# Nanobody substitutions at the interface with Ascaris suum major sperm protein

The target was major sperm protein isoform alpha from Ascaris suum.

Target sequence: AQSVPPGDINTQPSQKIVFNAPYDDKHTYHIKITNAGGRRIGWAIKTTNMRRLSVDPPCGVLDPKEKVLMAVSCDTFNAATEDLNNDRITIEWTNTPDGAAKQFRREWFQGDGMVRRKNLPIEYNL

Starting nanobody, numbered sequentially rather than by an antibody scheme: QVQLQESGGGLVQAGGSLRLSCAASGRTFSRYVFGWFRQAPGKEREFVAAIGWSPGNTYDADSVKGRFAISRDNAKNTVYLQMNSLKPEDTAVYYCAADLFGATPDSSEFWDYWGQGTQVTVSS

Backbone model:
């Protein structure tokens, strides 16, 4: 129903994403996103730093207990001069409509249903 | 839903400046990532710049870095592209685009909403 909140997701790592110096080459880390709820969800990613951070895949659909590995990459940057704080990715998710095909639709995030969010801060070790 | 309308294109001499505007309809402006793309005749659409909902979250294509600046005004529901030091190779139709997420901003296939375009012509 439109008013039913989405269930939980689990992520591994659960608290933060850590990249390690040096930052003169692209780094890629994988996170696992699991639908820990009882209903199918659509999920998508936002980042605070589109120049530096990229993800693959950027969105998808997960049935209960289903999981996806998402690559999170950090492009090269100058750690001595650029901001190292305030970077994060945000996972947004919402229930899919009853009867919808298993194919991500951005419209699901614009309707009456609740959208939940989880932030994973980025930590840059030097 | 968002609808986008570009303006501010025109003819300018090399070395000159133009400021493009993209007016977005709707109360959800602050939730969108916005971008500019351009397309010269006979070429594929090329990423120019993108701006997220957070301050300072911008990304510029290498071909325009240091010359173009994207910005947004949430009070006016408008996105801007300031184009300085224009070159004849900047001649193209410029398109405004919007997406809720923006996780792959330099790939045109991941942008949900598009304007009609505005012509920019840079004479030598």

Nothing was measured in the laboratory: the structures were predicted, and each effect was judged from a computed assessment of the interface.

## CDR3 against the target's strands and helix

The first variant carried F101L in the binder's CDR3, where F101 had packed against target strand residues A44, I45, K46 and E92, loop residue F104 and helix residues R106 and F109. It came out far behind the starting design in the prediction. No reliable binding mode was found. Leucine is hydrophobic but smaller and not flat, so it probably could not span the surface that the ring had covered.

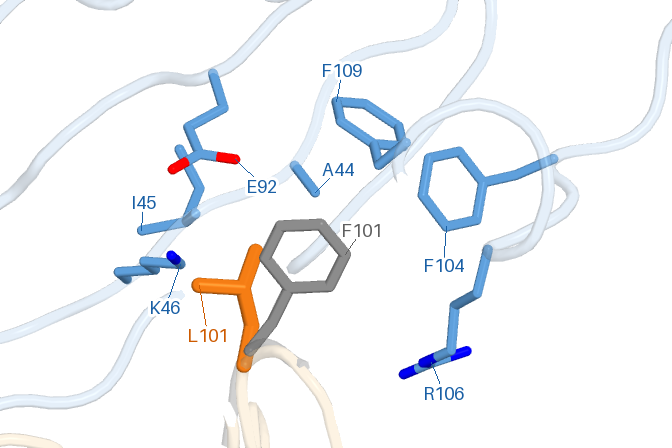
Binder substitution F101L among target A44, I45, K46, F104, R106 and F109, with the old side chain in gray, the new one in orange and target residues in blue. Only one of the repeated predictions is pictured each time, with dashes for its possible hydrogen bonds; some don't hold up in repeat predictions, and the text doesn't count them.

F110Y added a hydroxyl to a CDR3 ring that had only grazed target R106. The calculation favored this variant, and it became the template, the best design so far on which further substitutions were made. Y110 packed against target P58 and hydrogen-bonded to R106 through its own backbone. This stretch of CDR3 may have settled closer to the target, although neither contact directly required the hydroxyl.

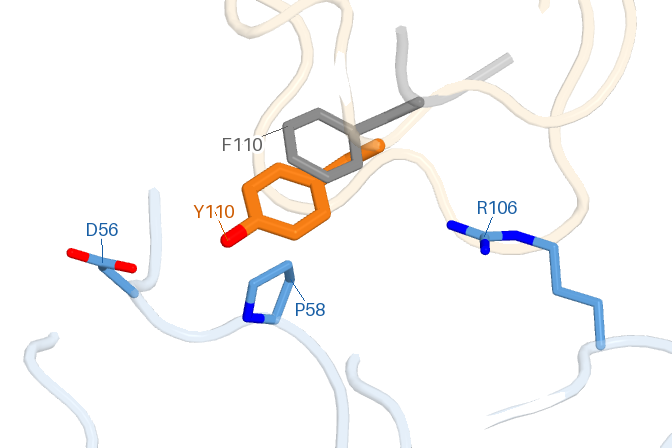
Binder substitution F110Y, with target D56, P58 and R106.

In L100H, histidine replaced a CDR3 leucine that had rested against Q110 of the target helix. Predicted binding was sharply reduced. The nanobody could not be placed with confidence, possibly because a rigid, polar ring was a poor stand-in for a flexible hydrocarbon side chain.

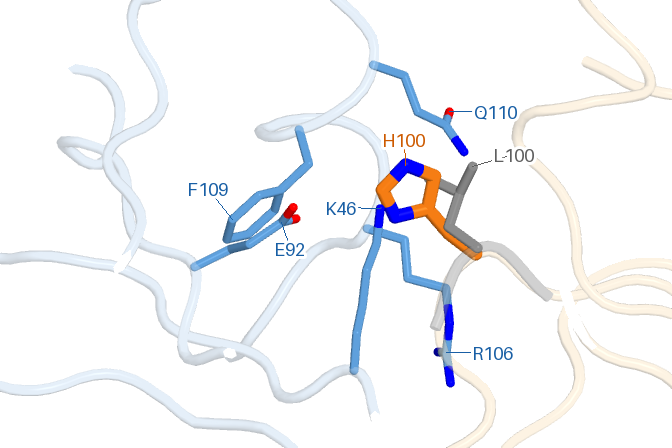
Binder substitution L100H, with target K46, E92, R106, F109 and Q110.

L100V exchanged the same leucine, again in contact with target Q110, for a smaller hydrophobic residue. By the score, the variant was far inferior to the template. Its position on the target was uncertain. Valine is shorter and branches next to the backbone, which suggested that reach and shape mattered here as well as hydrophobicity.

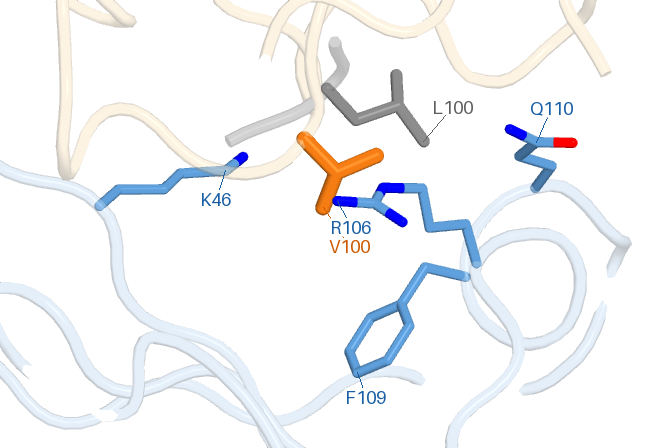
Binder substitution L100V, with target K46, R106, F109 and Q110.

F101Y put a hydroxyl on the binder ring that, in the template, contacted target A44, I45, K46, E92, R106 and F109. This was predicted to destabilize the complex severely. No dependable arrangement emerged, even though the ring was retained. The site may have lacked room for the hydroxyl, or a partner to make up for the water it would shed.

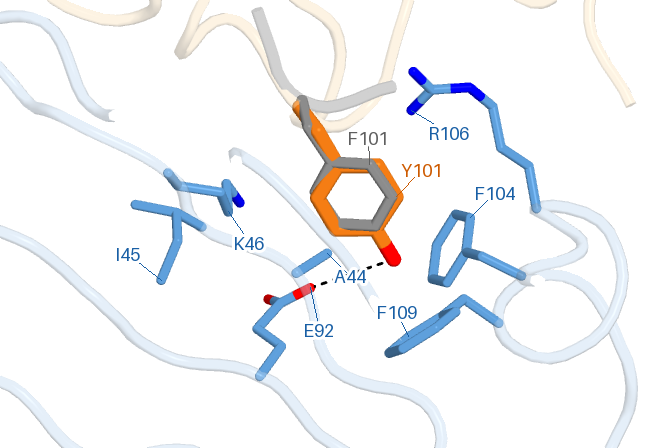
Binder substitution F101Y, with target A44, I45, K46, E92, F104, R106 and F109.

## CDR2 beside M50

G52F introduced a large side chain in CDR2, where the glycine had made only marginal contact with target loop residue M50. The calculation strongly disfavored it. The model gave no trustworthy complex. A phenyl ring probably crowded the target loop or neighboring binder residues, and the loss of glycine's backbone freedom may also have distorted CDR2.

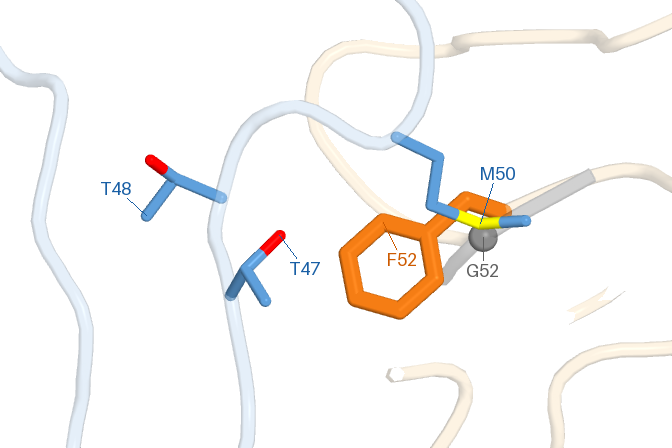
Binder substitution G52F, with target T47, T48 and M50.

## CDR3 around R106

With F101D, a carboxylate took the place of the binder ring lying against target A44, I45, K46, E92, R106 and F109. The variant fell far behind the template in the prediction. It had no well-defined placement, despite the positive charges of K46 and R106 nearby. Together with the leucine and tyrosine results, this implied that the site needed a broad, wholly nonpolar side chain more than a complementary charge.

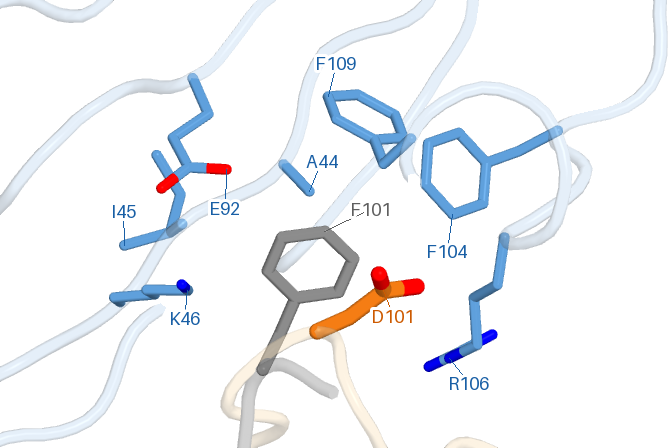
Binder substitution F101D, with target A44, I45, K46, E92, F104, R106 and F109.

D112E lengthened an acidic CDR3 residue that had packed on target R106 while lying near the like charge of target E107. Predicted binding improved, and the substitution joined F110Y in the template. E112 still touched R106 and remained close to E107, so the contacts did not explain the gain. The extra methylene may have let the carboxylate find a more comfortable position between the two charges.

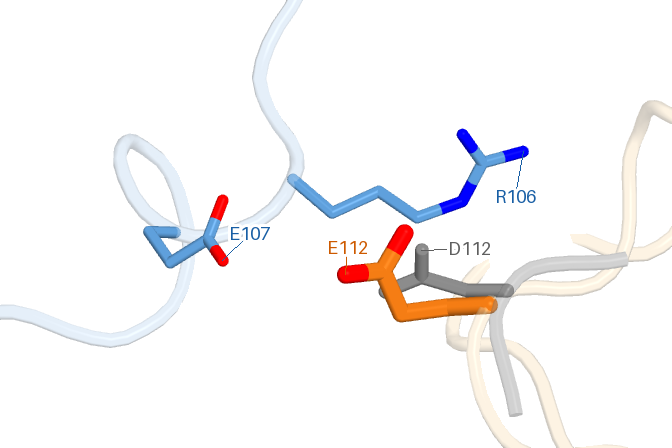
Binder substitution D112E, with target R106 and E107.

## CDR1 at Q110

In CDR1, Y32N replaced a tyrosine that had hydrogen-bonded to target Q110. The resulting design was markedly inferior by the score. N32 made no consistent contact with the target, and binder N57 in CDR2 also lost its packing against target N49. Asparagine can form hydrogen bonds but was probably too short to reach Q110, and the distant loss hinted at a small shift of the whole nanobody.

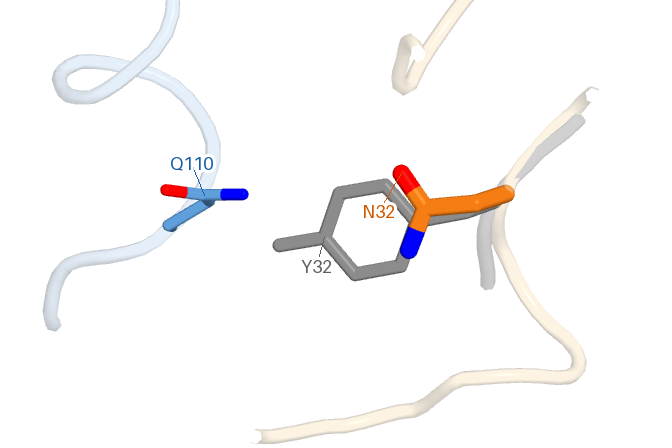
Binder substitution Y32N, with target Q110.

## CDR3 partners of P58 and R106

Y110F restored the original phenylalanine where the template's tyrosine had packed on target P58 and made a backbone hydrogen bond to target R106. The reversion came out behind in the prediction, and tyrosine was kept. F110 preserved both interactions, so these alone could not account for the preference. Tyrosine was favored in both directions of the exchange, perhaps because its hydroxyl suited the solvent exposure or conformation of the loop.

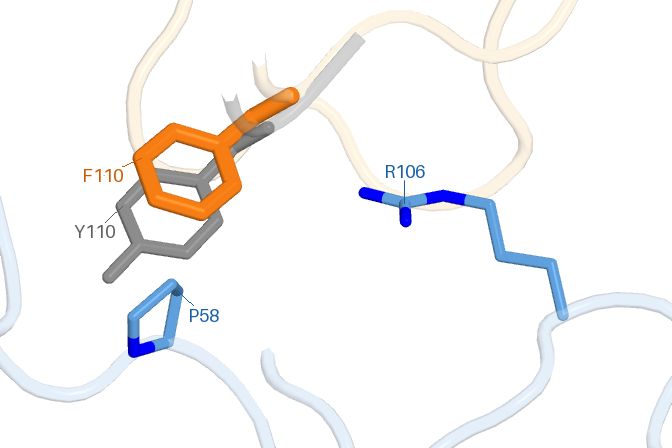
Binder substitution Y110F, with target P58 and R106.

D99N removed the charge from a CDR3 aspartate that had packed against target R106 and formed a salt bridge with it. A large destabilization of the complex was predicted. The nanobody no longer docked convincingly. Because asparagine is nearly the same size as aspartate, the lost charge pairing was the likeliest cause.

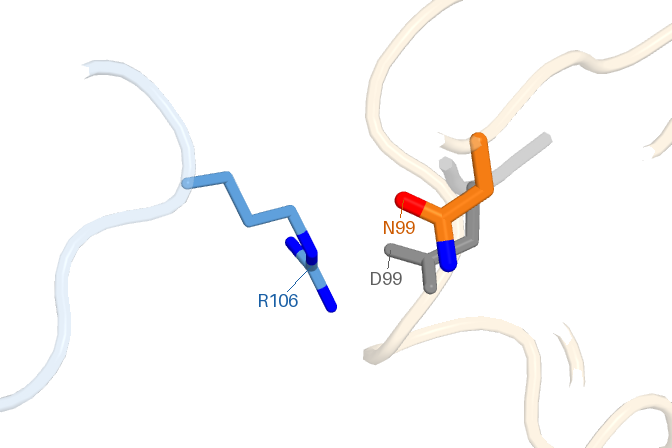
Binder substitution D99N, with target R106.

## The target loop from T48 to R51

N57D placed a negative charge in CDR2, where the asparagine had hydrogen-bonded to the backbone of target T48 and M50 and packed against N49 and M50. This variant was superior by the score and became the template, now carrying F110Y, D112E and N57D. D57 kept the hydrogen bond and packing with M50 but gave up the T48 and N49 contacts. The gain therefore did not come from added contacts. A carboxylate may have been a stronger acceptor for the M50 backbone, or suited a loop bearing the positive R51, although no salt bridge appeared.

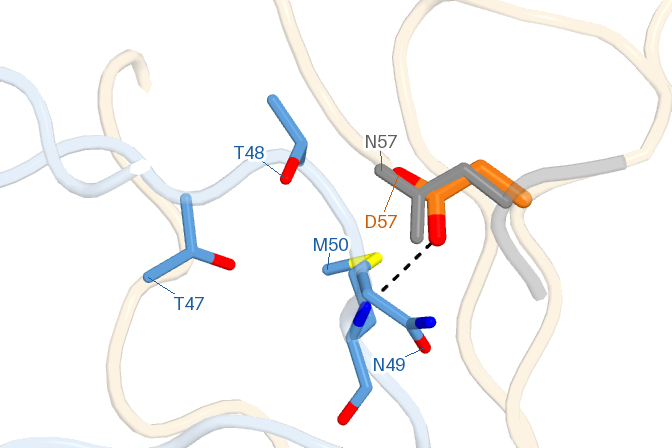
Binder substitution N57D, with target T47, T48, N49 and M50.

P105T altered a CDR3 proline that had also packed on target M50. Predicted binding was greatly reduced. The model did not settle on a credible complex. Proline probably both offered a nonpolar surface to the methionine and held CDR3 in shape, and the more flexible, polar threonine would do neither as well.

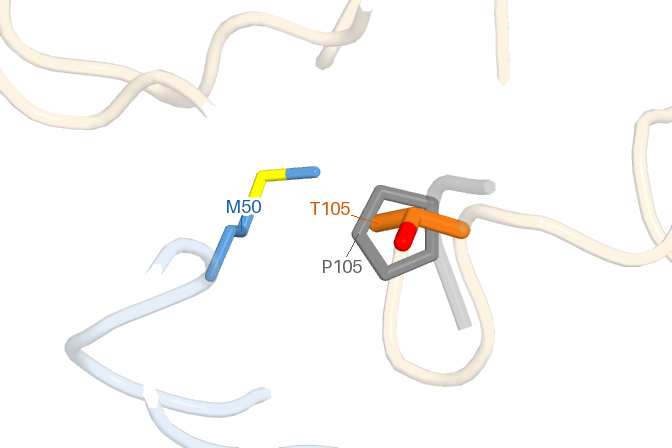
Binder substitution P105T, with target M50.

Y59F took the hydroxyl off a CDR2 tyrosine that had lain against target M50 and R51. Predicted binding was essentially unchanged, and the template retained tyrosine. F59 packed on the same residues, suggesting that the ring supplied the interaction and the hydroxyl added little.

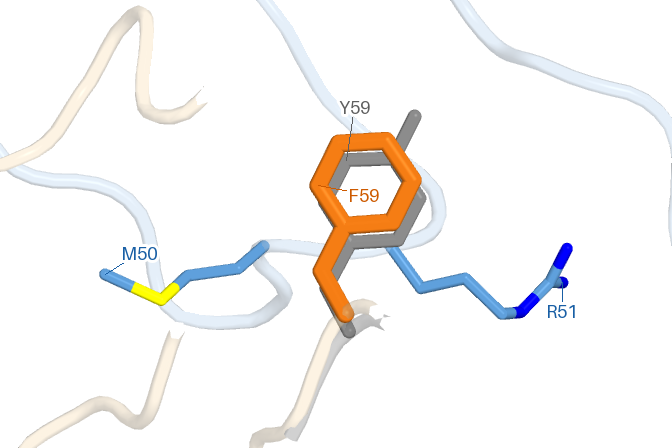
Binder substitution Y59F, with target M50 and R51.

## CDR3 between R106 and Q110

L100S put a small polar residue in place of the binder leucine, which by then contacted target R106 as well as Q110. The substitution was heavily disfavored by the calculation. No clear binding geometry was obtained. Serine would leave much of the leucine's space empty, and the histidine, valine and serine results together pointed to a need for both nonpolar character and leucine's shape.

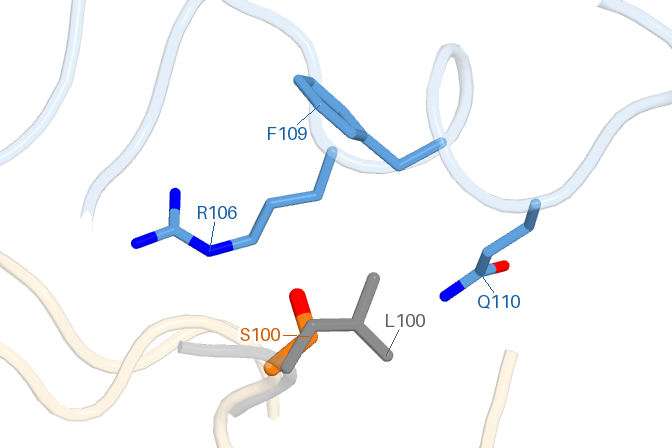
Binder substitution L100S, with target R106, F109 and Q110.

## The resulting complex

The best design combined N57D, F110Y and D112E. It came out far ahead of the starting nanobody in the prediction, and its interface was modelled with confidence.

Final sequence: QVQLQESGGGLVQAGGSLRLSCAASGRTFSRYVFGWFRQAPGKEREFVAAIGWSPGDTYDADSVKGRFAISRDNAKNTVYLQMNSLKPEDTAVYYCAADLFGATPDSSEYWEYWGQGTQVTVSS

In this model, binder A103 packed on target I45 and formed a backbone-to-backbone hydrogen bond with target V55, while binder T104 also hydrogen-bonded to the V55 backbone. These contacts were absent at the start and could not be assigned to any one substitution.

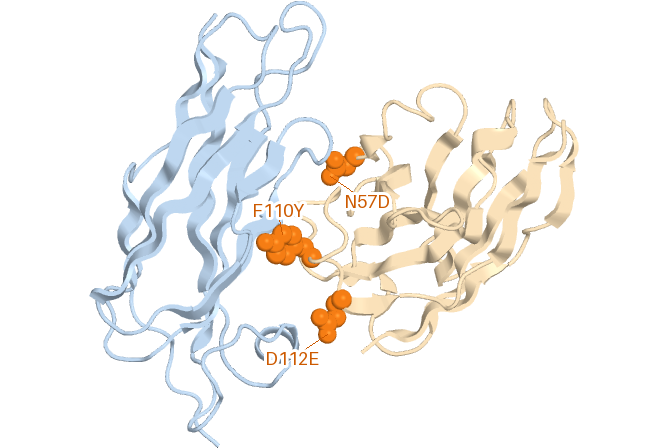
The whole final complex, with the target in pale blue, the binder in pale orange and the side chains that differ from the start as orange spheres.

## What the predictions favored for this target

The predictions favored a CDR3 closely fitted to the target helix and adjacent strands. This meant a negative charge at binder position 99 to pair with target R106, leucine at 100 against R106 and Q110, and phenylalanine at 101 across A44, I45, K46, F104, R106 and F109. At the same helix, the long reach of binder Y32 to Q110 was preferred, as were tyrosine over phenylalanine at 110 and glutamate over aspartate at 112.

Around target M50, the calculations favored glycine at binder position 52, aspartate at 57 and proline at 105, and accepted either tyrosine or phenylalanine at 59. Binder R31, V33, A50 and W53 also contacted the target but were never varied.

The changes to avoid, according to the predictions, were neutralizing D99, shortening Y32, adding bulk at G52, replacing the P105 ring with threonine, and altering the shape or polarity of L100 or F101. Even conservative substitutions were strongly disfavored at positions 99 to 101, and the predicted gains all came from small changes at less extensively packed positions.